An isoleucine exposed on a helix, with glutamates and a lysine following along the next turns, marks the site studied here on DNA-binding protein HU from Lactococcus. The binder is an antibody Fv. All structures and binding outcomes described below come from a structure prediction model, and none has been measured.

Target sequence: MANKKDIVTEVAKKSHVTFKEAEVIVNNLLIEITETLIKGDAVKLTGFGKFEVRKRAERVGRNINTGETIKIKSTISPFFVPGTILNNAVKSGQKK

Starting Fv: VH: QVQLVQSGAEVKKPGSSVKVSCKASGGSNDFYWIHWVRQAPGQGLEYLGYIHHLQLNPNYNEKFKGRVTITADKSTSTAYMELSSLRSEDTAVYYCARVSPGYGTRPDFYWGQGTMVTVSS VL: DVVMTQSPLSLPVTLGQPASISCRSSQSLIDRSGYNRFYWFQQRPGQSPRRLIYKASDRDSGVPDRFSGSGSGTDFTLKISRVEAEDVGVYYCMQDLRGRLTFGQGTKLEIK

The two are predicted to dock like this:
């Protein structure tokens, strides 16, 4: 499994920059995406995918231990929605 | 409730280095920057740089070219500012400030209590 | 870098009278969401700075309503409707548009 260090290493090599230069750029990309989502905005990377925040509505559930109905709070979560180019590339590459 | 506690006052000789710590406590949000700002006696606020708590990405004011180093330890929630080759004009109160983004573009902003650094020949 | 210029740098005011401080930035401080990345801070003698205003005009929690901010883009104003003795200190404008902070020179408010 590749981690951030592995990706930054390859980006640095392909871009002809030092590891440290590539690391700063990659980290700032992740920070900018995160900050944008916290502010309530989405990030669309054309040809790749979309980062967005989704709100799951408040709903009613049941306490398994007591059997009583409970109110499940609404939640806010980040999601990545792959674009069609990314989806198709992965499907094609995995066919054997 | 976030609190920033800085290390104690220091007296230094010209040419030496100082390292000021800033420990963040309280709050549940780990996505923030620690900024460093100083204030010479009777003077205004002067910016040194920042570091992002999680990504440990420092950014420096070019005025301090090569003299300032900003680091952080995620496990202790502590940021550090080291200023080398000290001069008398580096005598100042050094502040850390924590900034985190908020919904609707309202950042949370907290200051440390300040650390007096005196450089005397 | 964004340059922040305050005026006046010294502001003696009679107790109970209004005060006004101006700040100009060398470039627009409006971010991609349409908000001003502009702040006013107060520093009382011997204390750390305290935020008064964010987004150019929004008062921070616990800030008295005699403080008001206005302006947009490059021109901003802090007004105090009736100066009280506790308002003595230095006032700084600040911007954080691109992550780094830059401050005005400060305006020293004194009771004359």
């Amino acid at each position: 499994m590749a981690n951030k260090k592995d990706i930054v290493t390859e980006v640095a090599k392909k871009s002809h920059v030092t590891f440290k230069e590539a690391e700063v750029i990659v980290n700032n990309l992740l920070i900018e995406i995160t900050e944008t989502l916290i502010k309530g905005d989405a990030v669309k990377l054309t040809g790749f995918g979309k980062f967005e925040v989704r709100k799951r509505a408040e709903r009613v559930g049941r306490n398994i231990n007591t059997g009583e109905t409970i109110k499940i709070k609404s939640t806010i979560s980040p999601f990545f929605v792959p674009g069609t180019i990314l989806n198709n590339a992965v499907k094609s590459g995995q066919k054997k | 409730q976030v609190q920033l506690v800085q290390s104690g006052a220091e007296v230094k000789k010209p040419g030496s280095s100082v390292k000021v710590s800033c420990k963040a406590s309280g709050g549940s949000n780990d996505f923030y920057w620690i900024h460093w700002v100083r204030q010479a006696p009777g003077q205004g606020l002067e910016y040194l740089g920042y570091i992002h708590h999680l990504q440990l990405n420092p950014n420096y004011n070019e005025k301090f070219k090569g003299r300032v180093t900003i680091t952080a330890d995620k496990s202790t929630s502590t940021a550090y500012m080291e200023l080398s080759s000290l001069r008398s004009e580096d005598t100042a109160v050094y502040y850390c400030a924590r900034v985190s983004p908020g919904y609707g573009t309202r950042p949370d902003f907290y200051w440390g209590q300040g650390t007096m650094v005196t450089v005397s020949s | 870098d964004v340059v922040m210029t305050q005026s006046p740098l010294s502001l003696p005011v009679t107790l109970g009278q209004p005060a006004s401080i101006s700040c100009r930035s060398s470039q627009s401080l409006i971010d991609r969401s349409g908000y001003n990345r502009f702040y006013w801070f107060q520093q009382r003698p011997g204390q750390s700075p305290r935020r008064l205003i964010y987004k150019a005009s929004d008062r921070d929690s616990g800030v008295p309503d005699r403080f008001s901010g206005s302006g947009s883009g490059t021109d901003f104003t802090l007004k105090i409707s009736r100066v009280e003795a506790e308002d003595v200190g230095v006032y700084y404008c600040m911007q954080d548009l691109r992550g780094r902070l830059t401050f005005g020179q400060g305006t020293k408010l004194e009771i004359k």

Numbering is sequential along each chain. Binder residues carry the label VH or VL, and unlabelled residues belong to the target.

In the starting model, that isoleucine, Ile31, meets VH Phe31, VH Trp33, VH His52 and VH Gln55. CDR-H3 lies over the end of the helix, from Glu35 to Gly40, while CDR-L1 makes polar contacts with Glu32, Thr36 and Asp41. Each trial compares one mutation with the parent, the best design up to that point.

Trial 1 puts arginine in place of VL Gly99, in CDR-L3, and predicted affinity is essentially unchanged. The glycine has no consistent contact with the target, whereas the arginine forms salt bridges with Glu32 and Glu35, and VH Asn57 gains contact with Val24. The cost of desolvating and ordering a long charged side chain may cancel the benefit. The glycine is kept.

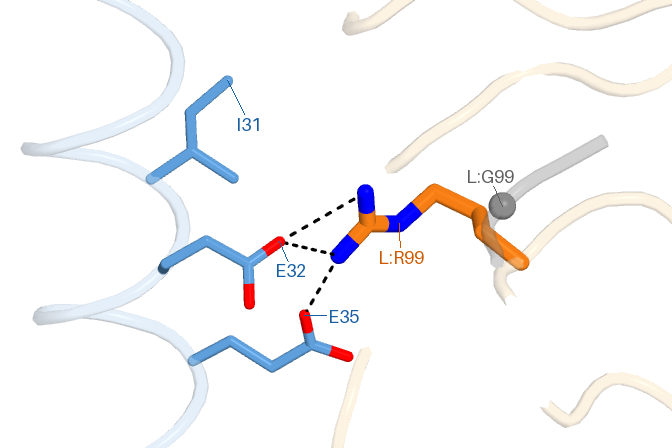
Arginine in place of VL Gly99, with the old side chain in gray, the new one in orange and target Ile31, Glu32 and Glu35 in blue. Here and below, any dashes link polar atoms that lie close in one sampled model; the text follows the consensus of the predictions, so the two can differ.

In trial 2, tryptophan in place of VH Pro101, in CDR-H3, is expected to reduce affinity. The proline rests against Glu35 and Ile38. The variant cannot be positioned reliably, so its contacts are unknown, but an indole may be a poor fit where a compact ring meets the helix and restrains the loop. The proline stays.

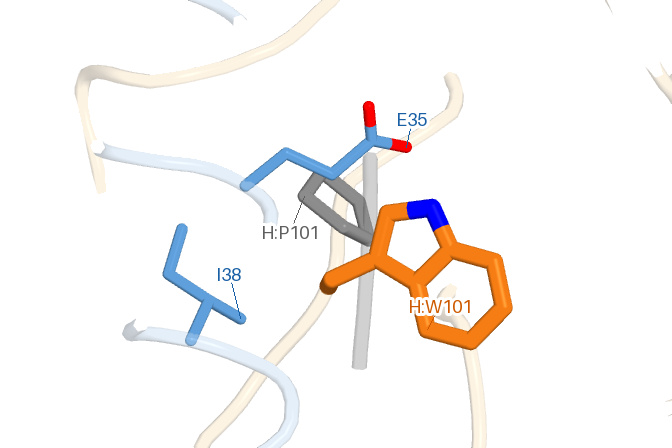
Tryptophan in place of VH Pro101, shown with target Glu35 and Ile38.

Trial 3 tests glycine in place of VH Thr105, in CDR-H3, and the variant is predicted to bind more tightly. The threonine lies against Lys39, while the glycine makes no lasting target contact, so the contacts do not explain the gain. Glycine may allow a backbone conformation that a branched side chain hinders. This variant becomes the parent.

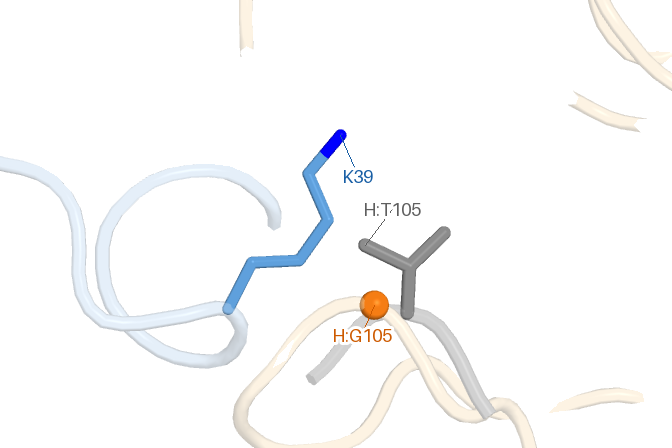
Glycine in place of VH Thr105, shown with target Lys39.

With methionine in place of VH Pro101, the trial 4 variant is predicted to bind more weakly. The methionine touches Lys39 and gives up the proline's packing on Glu35 and Ile38. As with tryptophan, a larger residue seems unable to reproduce the close fit of the proline ring. The mutation is dropped.

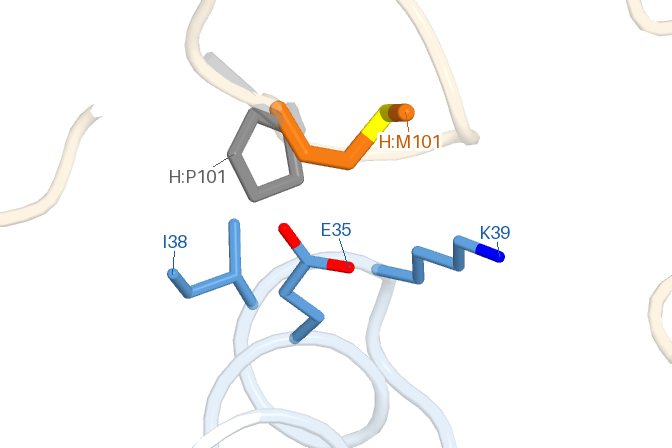
Methionine in place of VH Pro101, with target Glu35, Ile38 and Lys39.

Trial 5 introduces tyrosine in place of VH Phe31, in CDR-H1, which is expected to reduce affinity sharply. The phenylalanine covers a patch formed by Ile31, Thr34, Glu35 and Ile38, and the variant yields no dependable bound structure. Tyrosine adds only a hydroxyl, suggesting that this largely nonpolar patch lacks either room or a hydrogen-bond partner for it. The parent is retained.

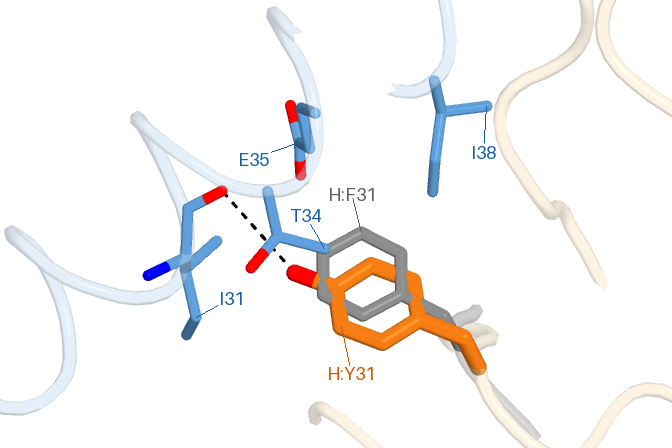
Tyrosine in place of VH Phe31, with target Ile31, Thr34, Glu35 and Ile38.

In trial 6, the Fv with tyrosine in place of VL Arg37, in CDR-L1, is predicted to bind much more weakly. The arginine sits near Lys39, a pairing of positive charges that would ordinarily be unfavorable. The variant's placement is uncertain, and the contacts leave the loss unexplained. The arginine, which may support the neighboring loops or complement the target's glutamates, is kept.

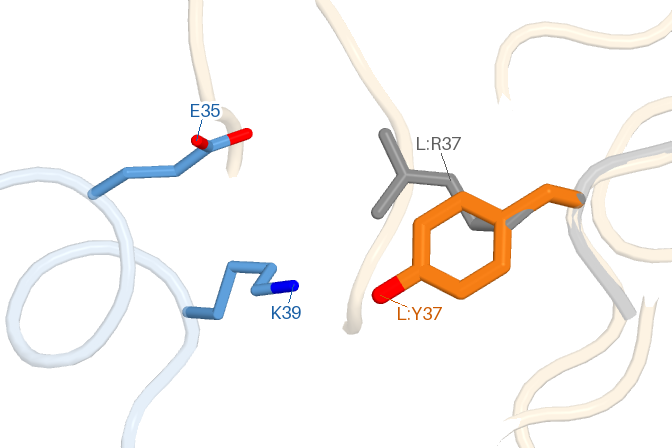
Tyrosine in place of VL Arg37, overlaid on the parent's pose with target Glu35 and Lys39.

Lysine in place of VH Tyr103, the CDR-H3 mutation of trial 7, is expected to reduce affinity. The tyrosine lies against Gly40, just past the helix, whereas the lysine only grazes Ile38. The parent's main-chain hydrogen bond between VH Gly104 and Lys39 also disappears. A flat ring probably suits the exposed backbone at Gly40 and helps hold the loop there. The tyrosine remains.

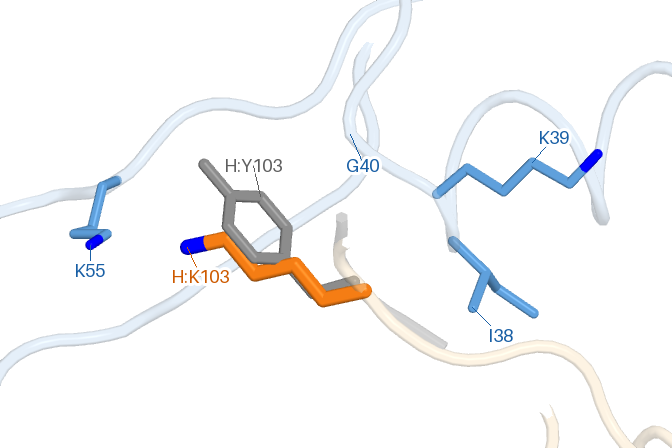
Lysine in place of VH Tyr103, with target Ile38, Lys39, Gly40 and Lys55.

Trial 8 puts isoleucine in place of VH Trp33, in CDR-H1, and is expected to reduce affinity greatly. In this parent the indole spans Ile31 and Glu35, while the variant's contacts cannot be assigned with confidence. Isoleucine is also hydrophobic, so the position appears to need the breadth or reach of the ring. The mutation is not carried forward.

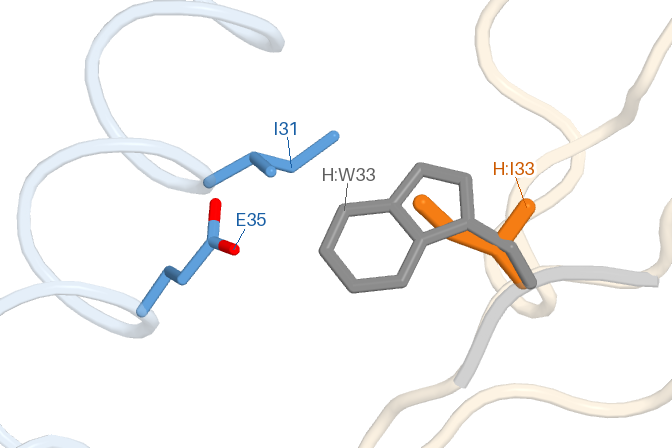
Isoleucine in place of VH Trp33, overlaid on the parent's pose with target Ile31 and Glu35.

In trial 9, tyrosine in place of VH Pro107, in CDR-H3, is expected to enhance affinity. The proline has no persistent contact with the target. The tyrosine hydrogen-bonds to Glu35 and packs against both Glu35 and Lys39. It plausibly suits this charged surface because its ring can cover the aliphatic parts of the side chains while its hydroxyl serves a polar partner. The mutation joins VH Gly105 in the new parent.

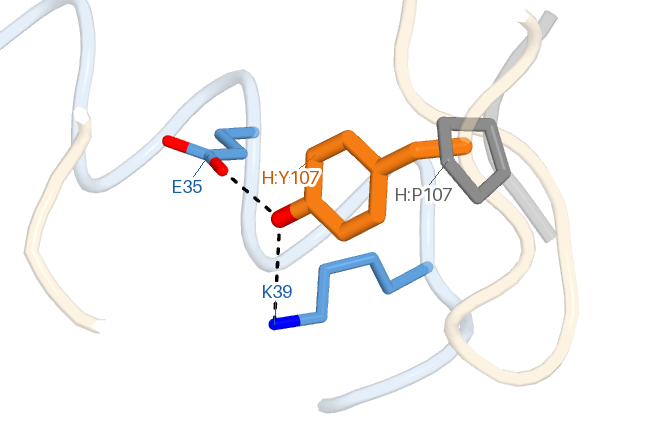
Tyrosine in place of VH Pro107, shown with target Glu35 and Lys39.

Trial 10 tests tyrosine in place of VH Gly104, in CDR-H3, and this Fv is predicted to bind more weakly. The glycine's backbone hydrogen-bonds to the backbone of Lys39. The tyrosine loses that bond and only brushes the lysine, and VH Tyr107 no longer packs against Lys39. The bulky ring probably shifts the loop away from the helix end. The parent stands.

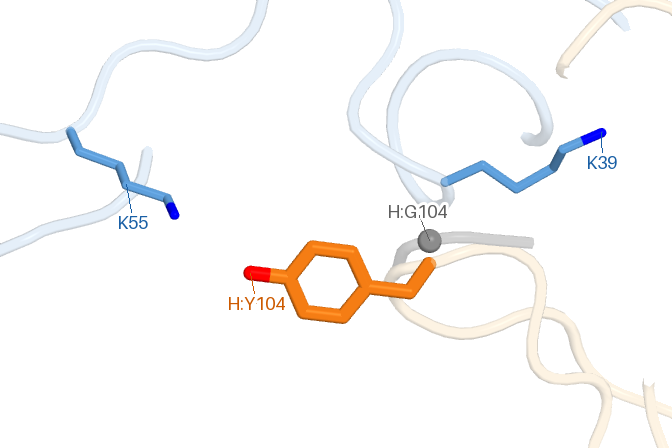
Tyrosine in place of VH Gly104, shown with target Lys39 and Lys55.

Isoleucine in place of VH Gly102, in trial 11, is expected to leave affinity about the same. Both residues make only marginal contact with Ile38 and Lys39, so the added side chain finds little new surface from this CDR-H3 position. A salt bridge in the parent between VL Asp31 and Lys39 is lost, without an evident net cost. The glycine is retained.

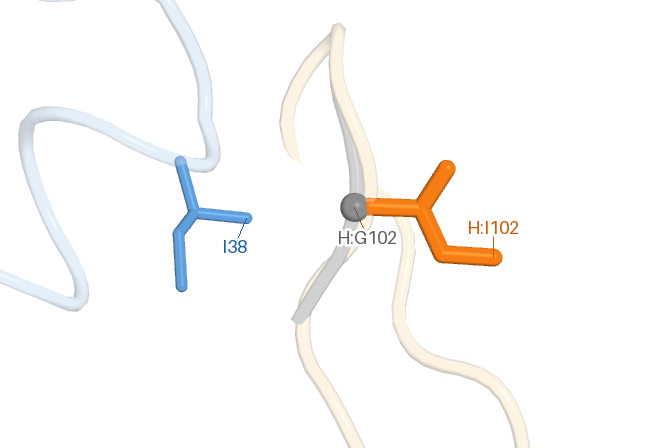
Isoleucine in place of VH Gly102, shown with target Ile38.

With asparagine in place of VH Trp33, the trial 12 variant is predicted to bind far more weakly. The tryptophan now rests on Glu35, whereas the asparagine holds no stable contact with the target. The hydrogen bond from VH Gln55 to Lys4 and the packing of VH Tyr107 on Glu35 are lost too. Since smaller polar and nonpolar replacements both fare badly, the indole may also brace its neighbors. It stays in the parent.

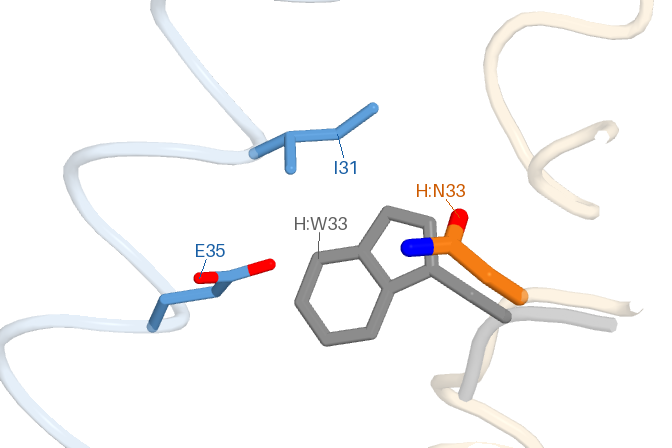
Asparagine in place of VH Trp33, shown with target Ile31 and Glu35.

Trial 13 introduces phenylalanine in place of VH Gln55, in CDR-H2, and the variant is predicted to bind more tightly. The glutamine hydrogen-bonds to Lys4 and lies against Asn27 and Ile31. The phenylalanine gives up the hydrogen bond, keeps the packing and extends it to Leu30. Covering more nonpolar surface apparently outweighs the polar contact. This variant becomes the parent.

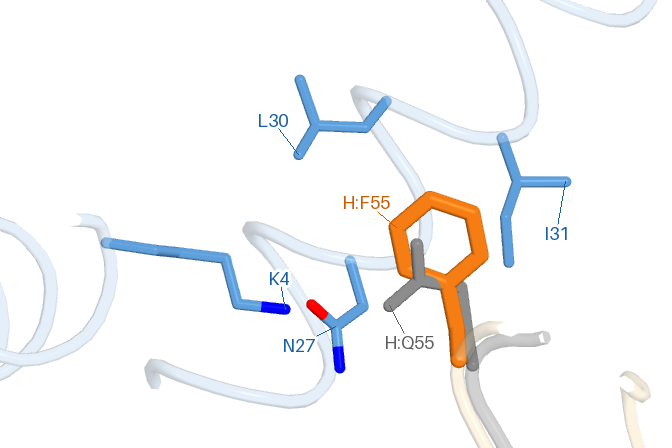
Phenylalanine in place of VH Gln55, with target Lys4, Asn27, Leu30 and Ile31.

In trial 14, valine in place of VH Phe31 is expected to reduce affinity. The valine still touches Thr34 and Ile38 but does not reach Ile31 or Glu35. A new hydrogen bond from VH Asn57 to the Val24 backbone and a salt bridge from VL Arg37 to Glu35 do not make up the difference. Together with the tyrosine result, this suggests that the patch prefers a broad, wholly nonpolar ring. The phenylalanine is kept.

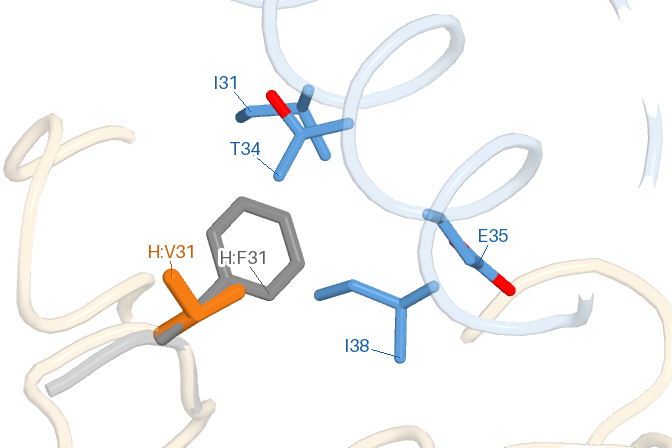
Valine in place of VH Phe31, with target Ile31, Thr34, Glu35 and Ile38.

Trial 15 puts glutamate in place of VL Asp31, in CDR-L1, with little change in predicted affinity. Either carboxylate forms a salt bridge with Lys39, and in the variant VH Tyr107 also hydrogen-bonds to that lysine. The flexible lysine can presumably accommodate either length of acidic side chain. The parent keeps its aspartate.

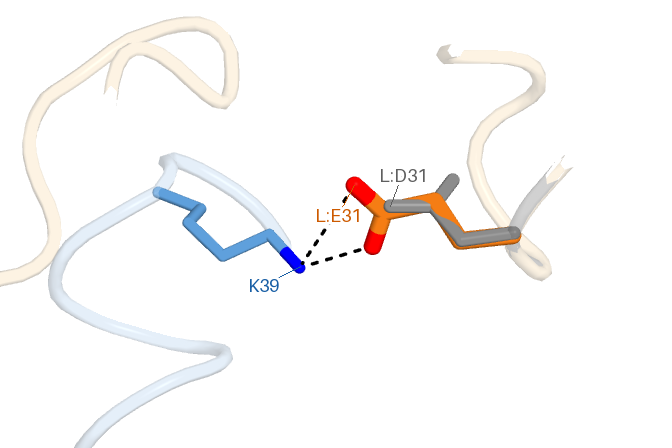
Glutamate in place of VL Asp31, shown with target Lys39.

With serine in place of VL Arg32, in CDR-L1, the trial 16 variant is predicted to bind about as tightly as the parent. The arginine's salt bridge with Glu32 and hydrogen bond to Thr36 give way to a glancing contact with Asp41. Elsewhere, VH Trp33 regains Ile31, VL Ser33 packs against Asp41 and VL Arg37 pairs with Glu35. These adjustments may compensate, or the original contacts may contribute little. The mutation is not adopted.

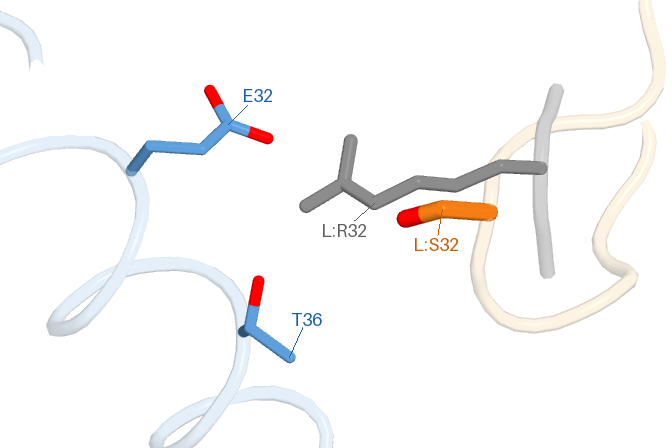
Serine in place of VL Arg32, shown with target Glu32 and Thr36.

Aspartate in place of VH Pro101, in trial 17, is expected to reduce affinity severely. The aspartate forms a salt bridge with Lys39 and still touches Glu35, but it loses Ile38 and brings a negative charge close to the glutamate. VH Tyr107 loses its hydrogen bond to Glu35 and its packing on Glu35 and Lys39, although VH Trp33 gains Ile31. Charge repulsion probably compounds the loss of the proline's shape. The parent is unchanged.

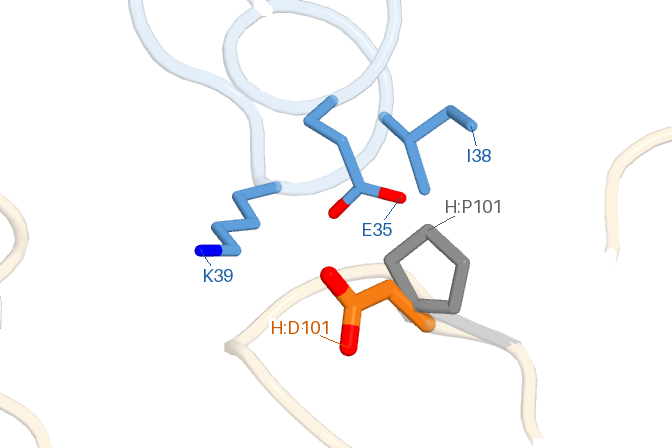
Aspartate in place of VH Pro101, with target Glu35, Ile38 and Lys39.

Trial 18 tests asparagine in place of VH Gly104, and affinity is expected to stay about level. Like glycine, and unlike tyrosine, asparagine maintains the main-chain hydrogen bond with Lys39. The position thus seems to accept a modest side chain provided that bond survives. The glycine is retained.

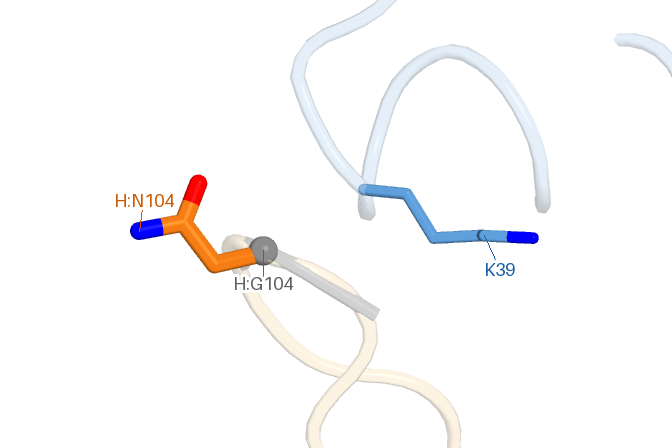
Asparagine in place of VH Gly104, shown with target Lys39.

The best design overall is the trial 13 variant, which combines glycine in place of VH Thr105, tyrosine in place of VH Pro107 and phenylalanine in place of VH Gln55. It is predicted to bind much more tightly than the starting Fv, and its interface is modelled with moderate confidence.

Final Fv: VH: QVQLVQSGAEVKKPGSSVKVSCKASGGSNDFYWIHWVRQAPGQGLEYLGYIHHLFLNPNYNEKFKGRVTITADKSTSTAYMELSSLRSEDTAVYYCARVSPGYGGRYDFYWGQGTMVTVSS VL: DVVMTQSPLSLPVTLGQPASISCRSSQSLIDRSGYNRFYWFQQRPGQSPRRLIYKASDRDSGVPDRFSGSGSGTDFTLKISRVEAEDVGVYYCMQDLRGRLTFGQGTKLEIK

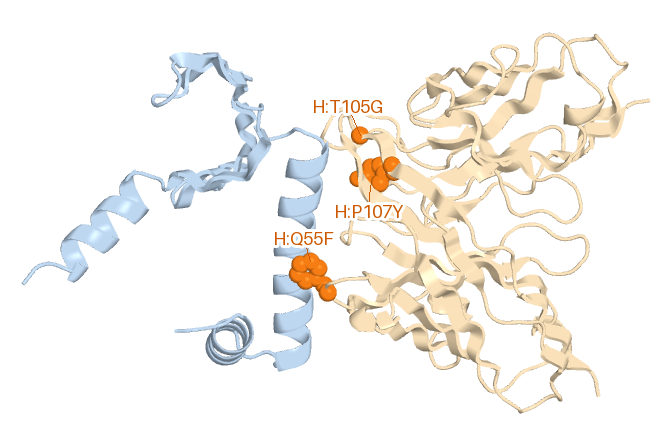
The whole final complex, with the target in pale blue, the binder in pale orange and the side chains that differ from the start as orange spheres.

Against this target, the predictions favor a binder that covers the helix from Asn27 to Lys39 with well-fitted rings. They prefer phenylalanine at VH 31 over the patch between Ile31 and Ile38, tryptophan at VH 33 against Glu35, and phenylalanine at VH 55 on Leu30 and Ile31. In CDR-H3 they favor a compact proline at VH 101, tyrosine at VH 103 over Gly40, glycine at VH 105, and tyrosine at VH 107 to engage Glu35 and Lys39. VH 104 appears to need a residue, such as glycine or asparagine, that preserves the backbone hydrogen bond to Lys39. In VL, the predictions favor keeping arginine at position 37 and accept either acidic residue at position 31.

The same predictions argue against shrinking VH Phe31 or VH Trp33, adding a hydroxyl to VH Phe31, placing lysine at VH 103 or a bulky ring at VH 104, and replacing VH Pro101, especially with an acid next to Glu35. Adding or removing salt bridges to the target's glutamates through VL 99 or VL 32 makes little difference to computed affinity, which appears to depend more on how closely the VH loops fit the helix.